Side-chain swaps in a minibinder against a bacterial cupin domain-containing protein

The target was a bacterial cupin domain-containing protein.

Target sequence: MEAHTFELKTPYLKKGRSHKILAQTDLMNVAIKYYNEGGENTLHAHPTEDHVFIVLDGEATFYNKEGAATVVRKGQGILIPKKWYYWFQNTGGKPLIILRFGASRERGMIARTGTDGKPLSSRSAENKHVDAVPIEGSYWSL

Starting minibinder: MSEPERLADQLAQDFQDGKLTAFQVKREVYAAAMAEPQGLGYYPARDRLRERLGDDFVMEYLN

The two are predicted to dock like this:
Amino acid sequence: MEAHTFELKTPYLKKGRSHKILAQTDLMNVAIKYYNEGGENTLHAHPTEDHVFIVLDGEATFYNKEGAATVVRKGQGILIPKKWYYWFQNTGGKPLIILRFGASRERGMIARTGTDGKPLSSRSAENKHVDAVPIEGSYWSL
Amino acid sequence: MSEPERLADQLAQDFQDGKLTAFQVKREVYAAAMAEPQGLGYYPARDRLRERLGDDFVMEYLN
């Protein structure tokens, strides 16, 4: 595997959401995500993967297992350790651009688990079920 | 069927045929998603894999 470069750049969307993978190795991955509205609407945890989220534009509110809210805005980040239950949503009234790092020491990792230890459905009534429609020639970038 | 969905369909078949492990399917989906300049292919591919291999496969091996 060789070094490669990537840009923090993703299309603006008329509707839907996106998850652009910028980099990966056996141990880590980096994605830039776009949310018009909604987010991860169900409480979940990642059994083997630590995550860091960094808000590049807009605002995300993260909720823990008890429902306590933490607002993360542009230039701020949050560490979500493996096995820590959380969910989040776009609360900024404009597109949320969020960078996600995932890291795990285990190959063949399990992506996430529900509150009772069972996998959750990632379906929701929000943008998660709408095909992404890009705005032609329009990109978010730093 | 879009290109990401066609790839996912082929990877699912190869997994069911024992030609690929679940880890290899994940690596191929991520590699294809990285190569697609608009970043719009990951969720369609993941959704197709869910249809072919079930919710548990996606929840266990994909983010």

All structures and effects on binding were computed rather than measured.

1. L40N/Y42E lowered predicted affinity, and the starting design remained the parent. Binder L40 had rested on target P134, and Y42 on target H19 and I21. The mutant could not be placed reliably, perhaps because polar groups suit these partly nonpolar surfaces poorly.

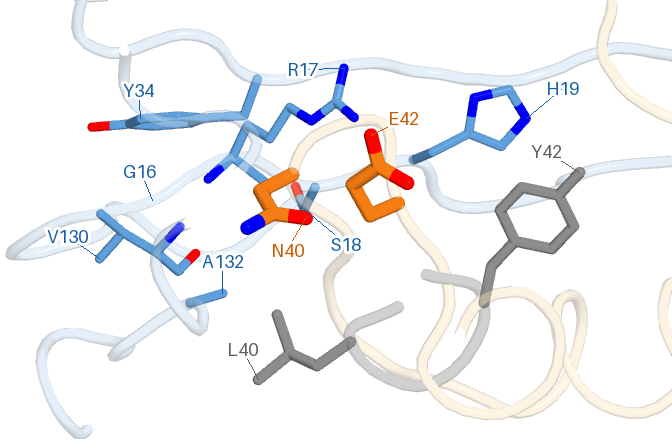
L40N/Y42E laid onto the parent's pose near target H19 and A132, with old side chains gray, new ones orange and target residues blue. Dashes in these pictures mark polar contacts in a single prediction; the text counts only contacts that most of the models share.

2. With A33S/Y43H, predicted affinity was far higher, and this mutant became the parent. Serine kept alanine's contact with target I21 and added hydrogen bonds to the I21 backbone and K20. Histidine gave up tyrosine's bond to target K33 but reached H129. The backbones of binder M34 and E36 also bonded to target K20, so better polar pairing along this strand may explain the gain.

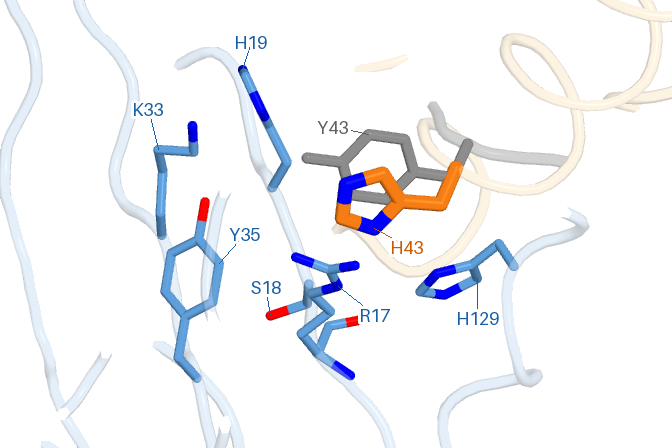
Y43H beside target R17, H19, K33 and H129.

3. K26R/Q38D/H43Y/M59Q was superior by the score and was carried forward. The restored tyrosine regained its hydrogen bond to target K33. R26 preserved a salt bridge with target E49, D38 kept the bond to target Y139 while lying against it, and Q59, like methionine, only grazed the target. No swap could be credited alone.

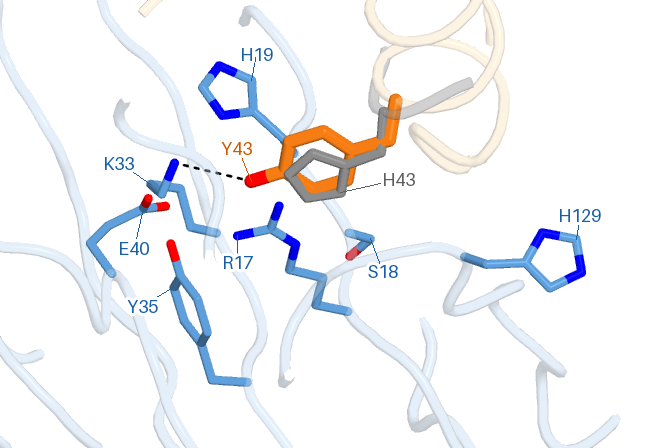
H43Y beside target R17, H19, K33 and H129.

4. Predicted affinity fell sharply with R27M/M34R/Y42F/D55E, and the parent was kept. Binder M34 had spanned target I21 through Q24, whereas arginine lost A23 and Q24, plausibly a poor exchange on a largely nonpolar patch. E55 loosened the contact with target S121, while M27 and F42 preserved their predecessors' contacts.

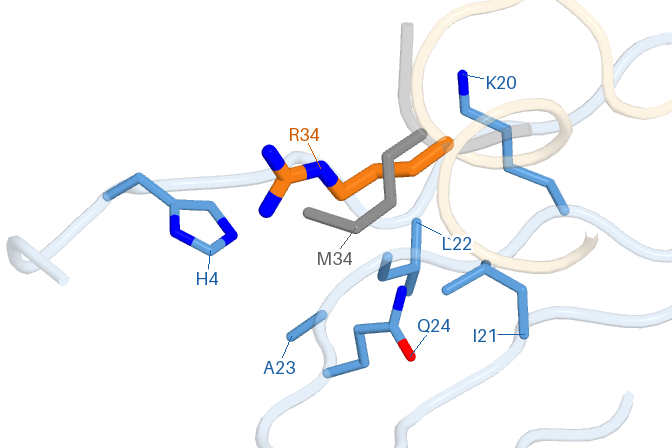
M34R against target I21, L22, A23 and Q24.

5. F23E/D38Q increased predicted affinity and gave the next parent. Phenylalanine had leaned on target D26; glutamate instead formed a salt bridge with target R107, a complementary pairing that probably helped. Q38 still bonded to target Y139. The pose shifted, and binder F15 gained contact with target I110 and R112.

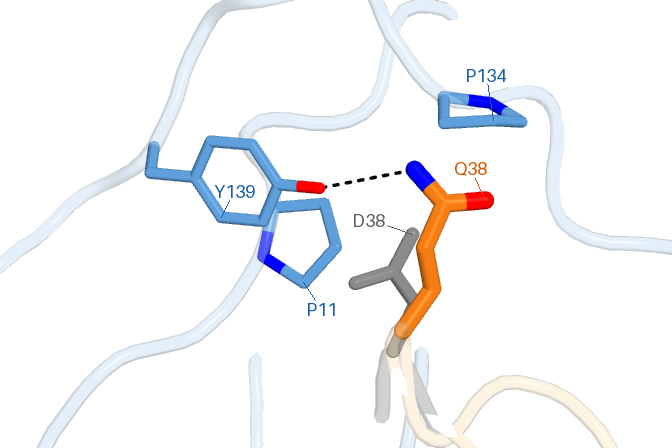
D38Q near target P11, P134 and Y139.

6. Q38A/D55E proved far inferior by the score and was dropped. Alanine, short and without a polar side chain, lost the bond to target Y139 and most contact with P11. Position 55 stayed marginal. Elsewhere, binder F15 left target I110, and binder L20 lost its backbone bond to target R112.

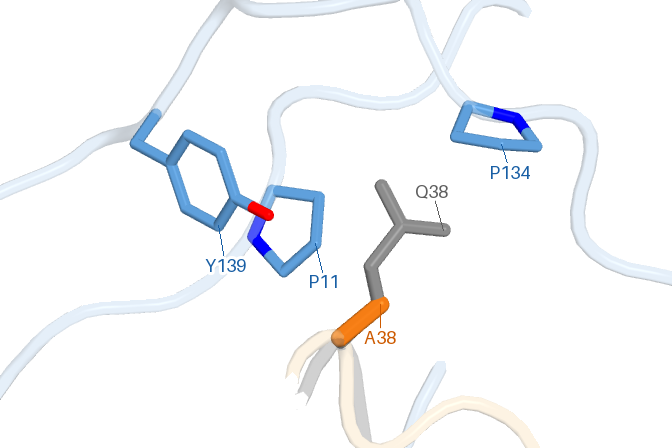
Q38A near target P11, P134 and Y139.

7. For P37R/D47L/D55Y/Y61W, predicted affinity was much lower, so the parent stood. No dependable binding mode emerged. Binder P37 and D55 had been peripheral, but D47 had hydrogen-bonded to target H129, which a leucine side chain cannot do. Binder Y61 had fitted against target R107 and I110 and bonded to the G108 backbone, an arrangement tryptophan may have disturbed.

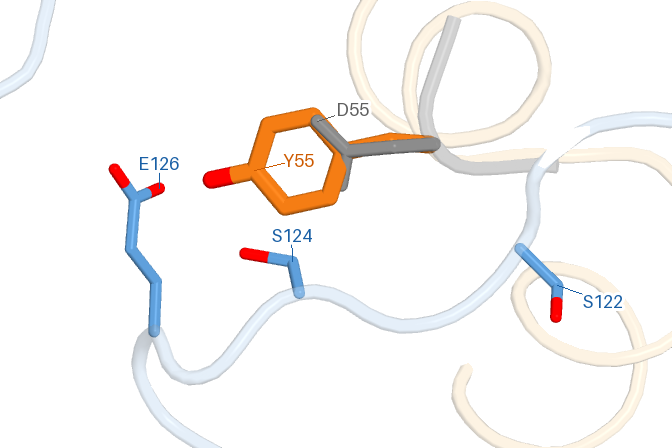
D55Y laid onto the parent's pose near target S122, S124 and E126.

8. Q59W/N63K decreased predicted affinity and was not kept. Tryptophan traded target P47 for L120 and a backbone bond with A111. Lysine made a salt bridge with target E49 but forfeited asparagine's bonds to target H51 and R100. Binder F15 and L20 also lost their bonds to target R112, and the new contacts apparently did not compensate.

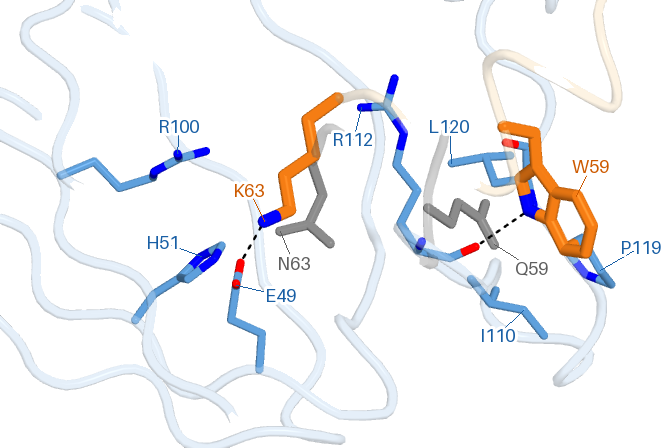
Q59W/N63K among target E49, H51, R100 and L120.

9. A large decrease in predicted affinity followed Y30N/D47S, leaving the parent in place. Tyrosine had covered target I21, Q24 and N29; the smaller asparagine bonded to Q24 but no longer reached N29. Serine lost aspartate's bonds to target H129 and its contact with K128. The binder shifted, and its F15 came away from target I110 and R112.

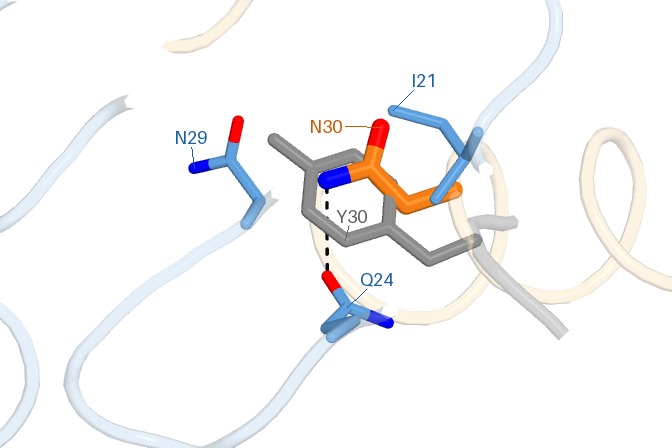
Y30N beside target I21, Q24 and N29.

10. E23Y/E28Q/Q38E/P44V was set aside, being far inferior by the score. Tyrosine bonded to the backbone of target D26 but could not replace the salt bridge with R107, and valine lost proline's contact with target H129. E38 retained the bond to target Y139, and position 28 stayed off the interface. The pose moved, again costing binder F15 its contacts.

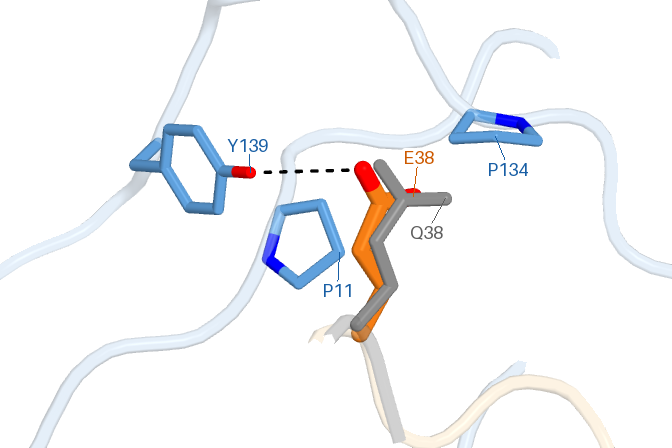
Q38E near target P11, P134 and Y139.

11. Under L40V/E60F, predicted affinity dropped steeply, and the parent was retained. Binder E60 had lain against target P47, G108 and I110, bonding to the G108 backbone. The mutant adopted a different pose, with F60 on the patch around target P11, L13 and P134, and V40 displaced from P134. The exposed aromatic ring may have favored this competing arrangement.

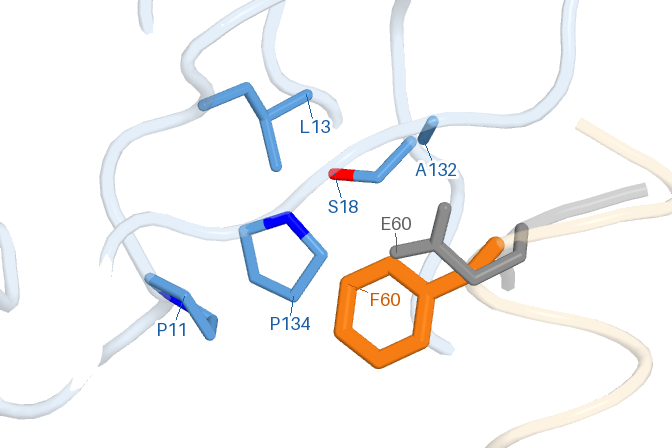
E60F near target P11, L13, A132 and P134, with the old binder laid onto the new pose.

12. L40I/F57L gave much lower predicted affinity and was discarded. Isoleucine still met target P134 and added A132, but the smaller L57 lost phenylalanine's contact with target I110. Binder F15 also left I110 as the pose shifted, suggesting that the two aromatic rings had supported one another there.

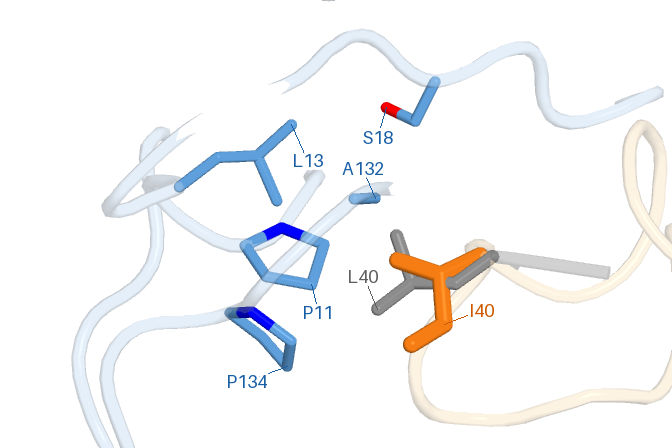
L40I near target L13, A132 and P134.

13. By the score, G18Y/R27L/Y30S/G54D was far inferior, and the parent stayed. Its position on the target was uncertain. Leucine removed the charge that had paired with target D26, and serine removed the ring covering target I21, Q24 and N29. Both glycines had only skirted the target, though replacing them may have strained the binder's loops.

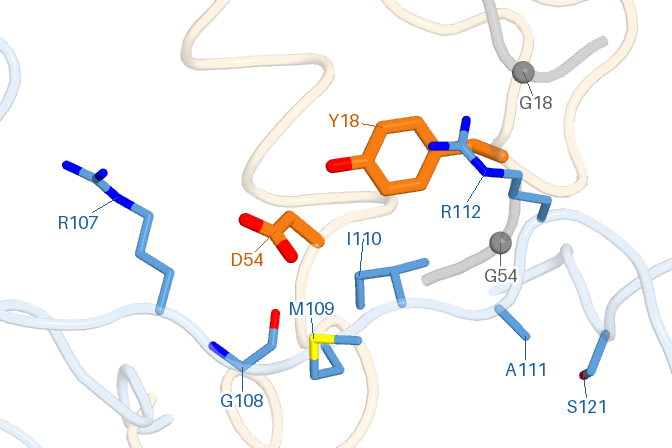
G18Y/G54D laid onto the parent's pose near target R107, I110, R112 and S121.

14. A31R/M34Q/Q38D/E60K greatly decreased predicted affinity and was not adopted. Q34 hydrogen-bonded to target H4, L22 and Q24 but lost methionine's contact with A23. K60 lost the bond to target G108, perhaps repelled by this arginine-bearing loop. R31 remained marginal and D38 still bonded to target Y139, while a shift in pose detached binder F15.

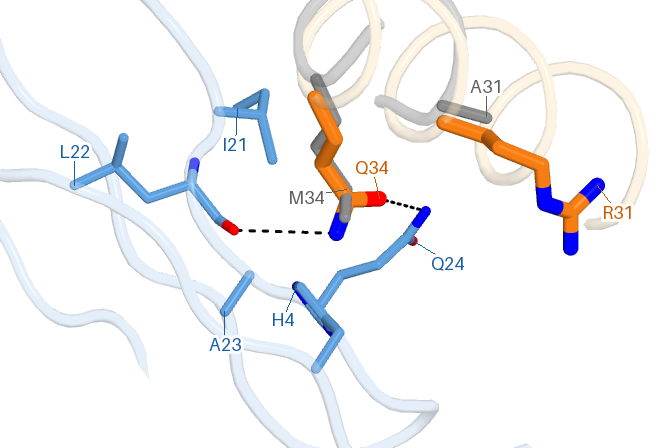
A31R/M34Q beside target H4, I21, L22, A23 and Q24.

15. Predicted affinity was far lower for Y43N/R50L, so the parent was unchanged. The model found no reliable placement. Binder R50 had merely brushed target S122, whereas Y43 had lain across target R17, S18, H19 and H129 and bonded to K33. Since histidine had been tolerated there, losing a ring at position 43 seemed the likelier cause.

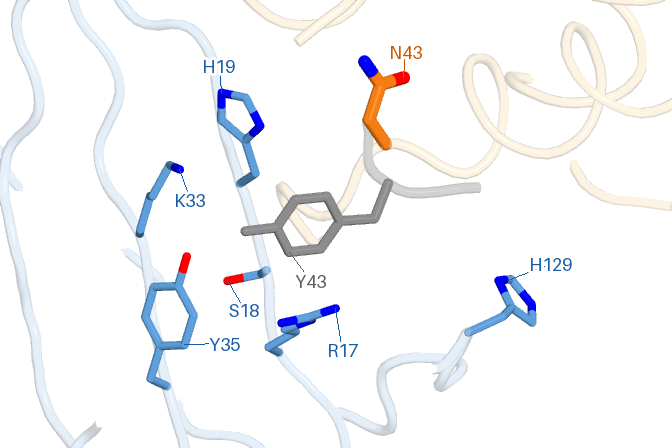
Y43N beside target R17, H19, K33 and H129.

16. A31G/N63H was inferior by the score and went no further. Histidine kept the backbone bond to target R100 but hydrogen-bonded to E49 instead of H51. Position 31 stayed peripheral, and binder Y42 lost target I21. These modest changes did not clearly explain the result, although glycine may have weakened the binder's second helix.

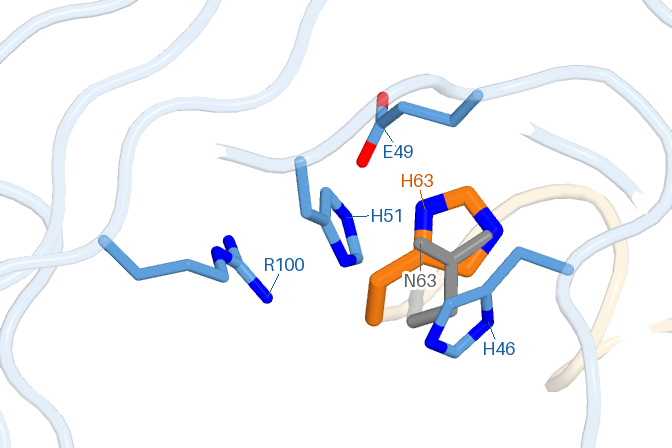
N63H among target H46, E49, H51 and R100.

17. S33T/E36D/Y42I/D47S reduced predicted affinity greatly and was not retained. No trustworthy pose was obtained. In the parent, binder S33 and E36 had bonded to target I21 and K20, Y42 had covered target H19 and I21, and D47 had bonded to target H129. Branched side chains at 33 and 42 may have fitted poorly, and serine at 47 had already lost those bonds in mutant 9.

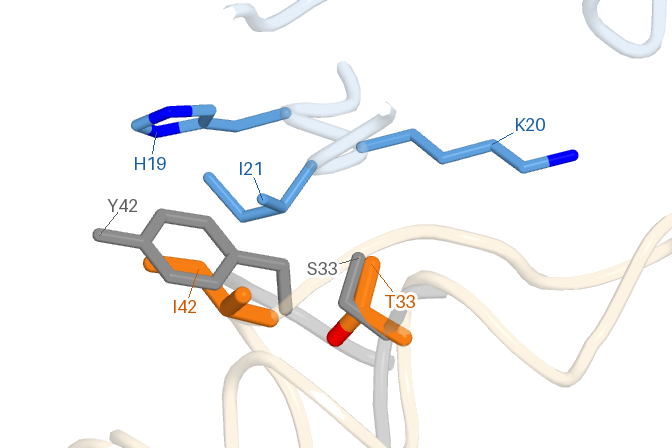
S33T/Y42I laid onto the parent's pose beside target H19, K20 and I21.

Mutant 5 was the best design overall. It differed from the start by F23E/K26R/A33S/M59Q and had far higher predicted affinity, with a confidently modelled interface.

Final sequence: MSEPERLADQLAQDFQDGKLTAEQVRREVYAASMAEPQGLGYYPARDRLRERLGDDFVQEYLN

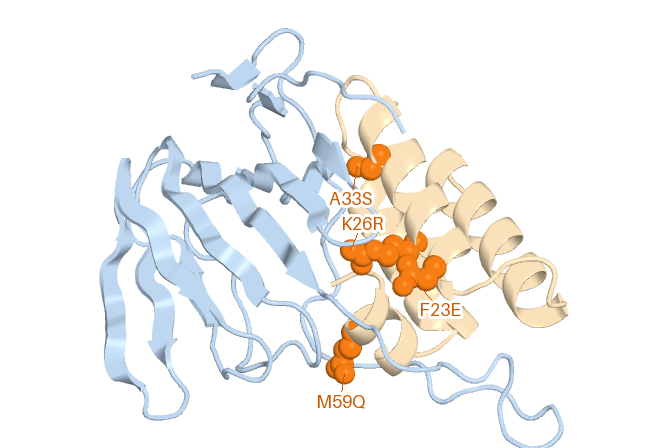
The final complex, with the target pale blue, the binder pale orange and side chains that differ from the start as orange spheres.

Because swaps were always made in groups, the preferences at single positions remained inferences. Along target R17 to Q24, the predictions favored a small hydrogen-bonding serine at binder position 33, flexible nonpolar methionine at 34, and rings at 30, 42 and 43. Nearby, they favored leucine at 40 against target P134 and glutamine or aspartate at 38 to bond with target Y139.

Around target R107 to R112, they favored aromatic binder residues at 15, 57 and 61 against I110, with glutamate at 23 for R107 and at 60 for the G108 backbone. Binder R26 and R27 complemented target E49 and D26, binder D47 and E51 suited target H129 and K128, and binder N63 bonded to target H51 and R100.

The predictions argued against shrinking the aromatic side chains, removing the acids at 23, 47 and 60, or putting arginine or glutamine at 34. New hydrogen bonds or salt bridges did not rescue mutants that pulled binder F15 away from target I110 and R112.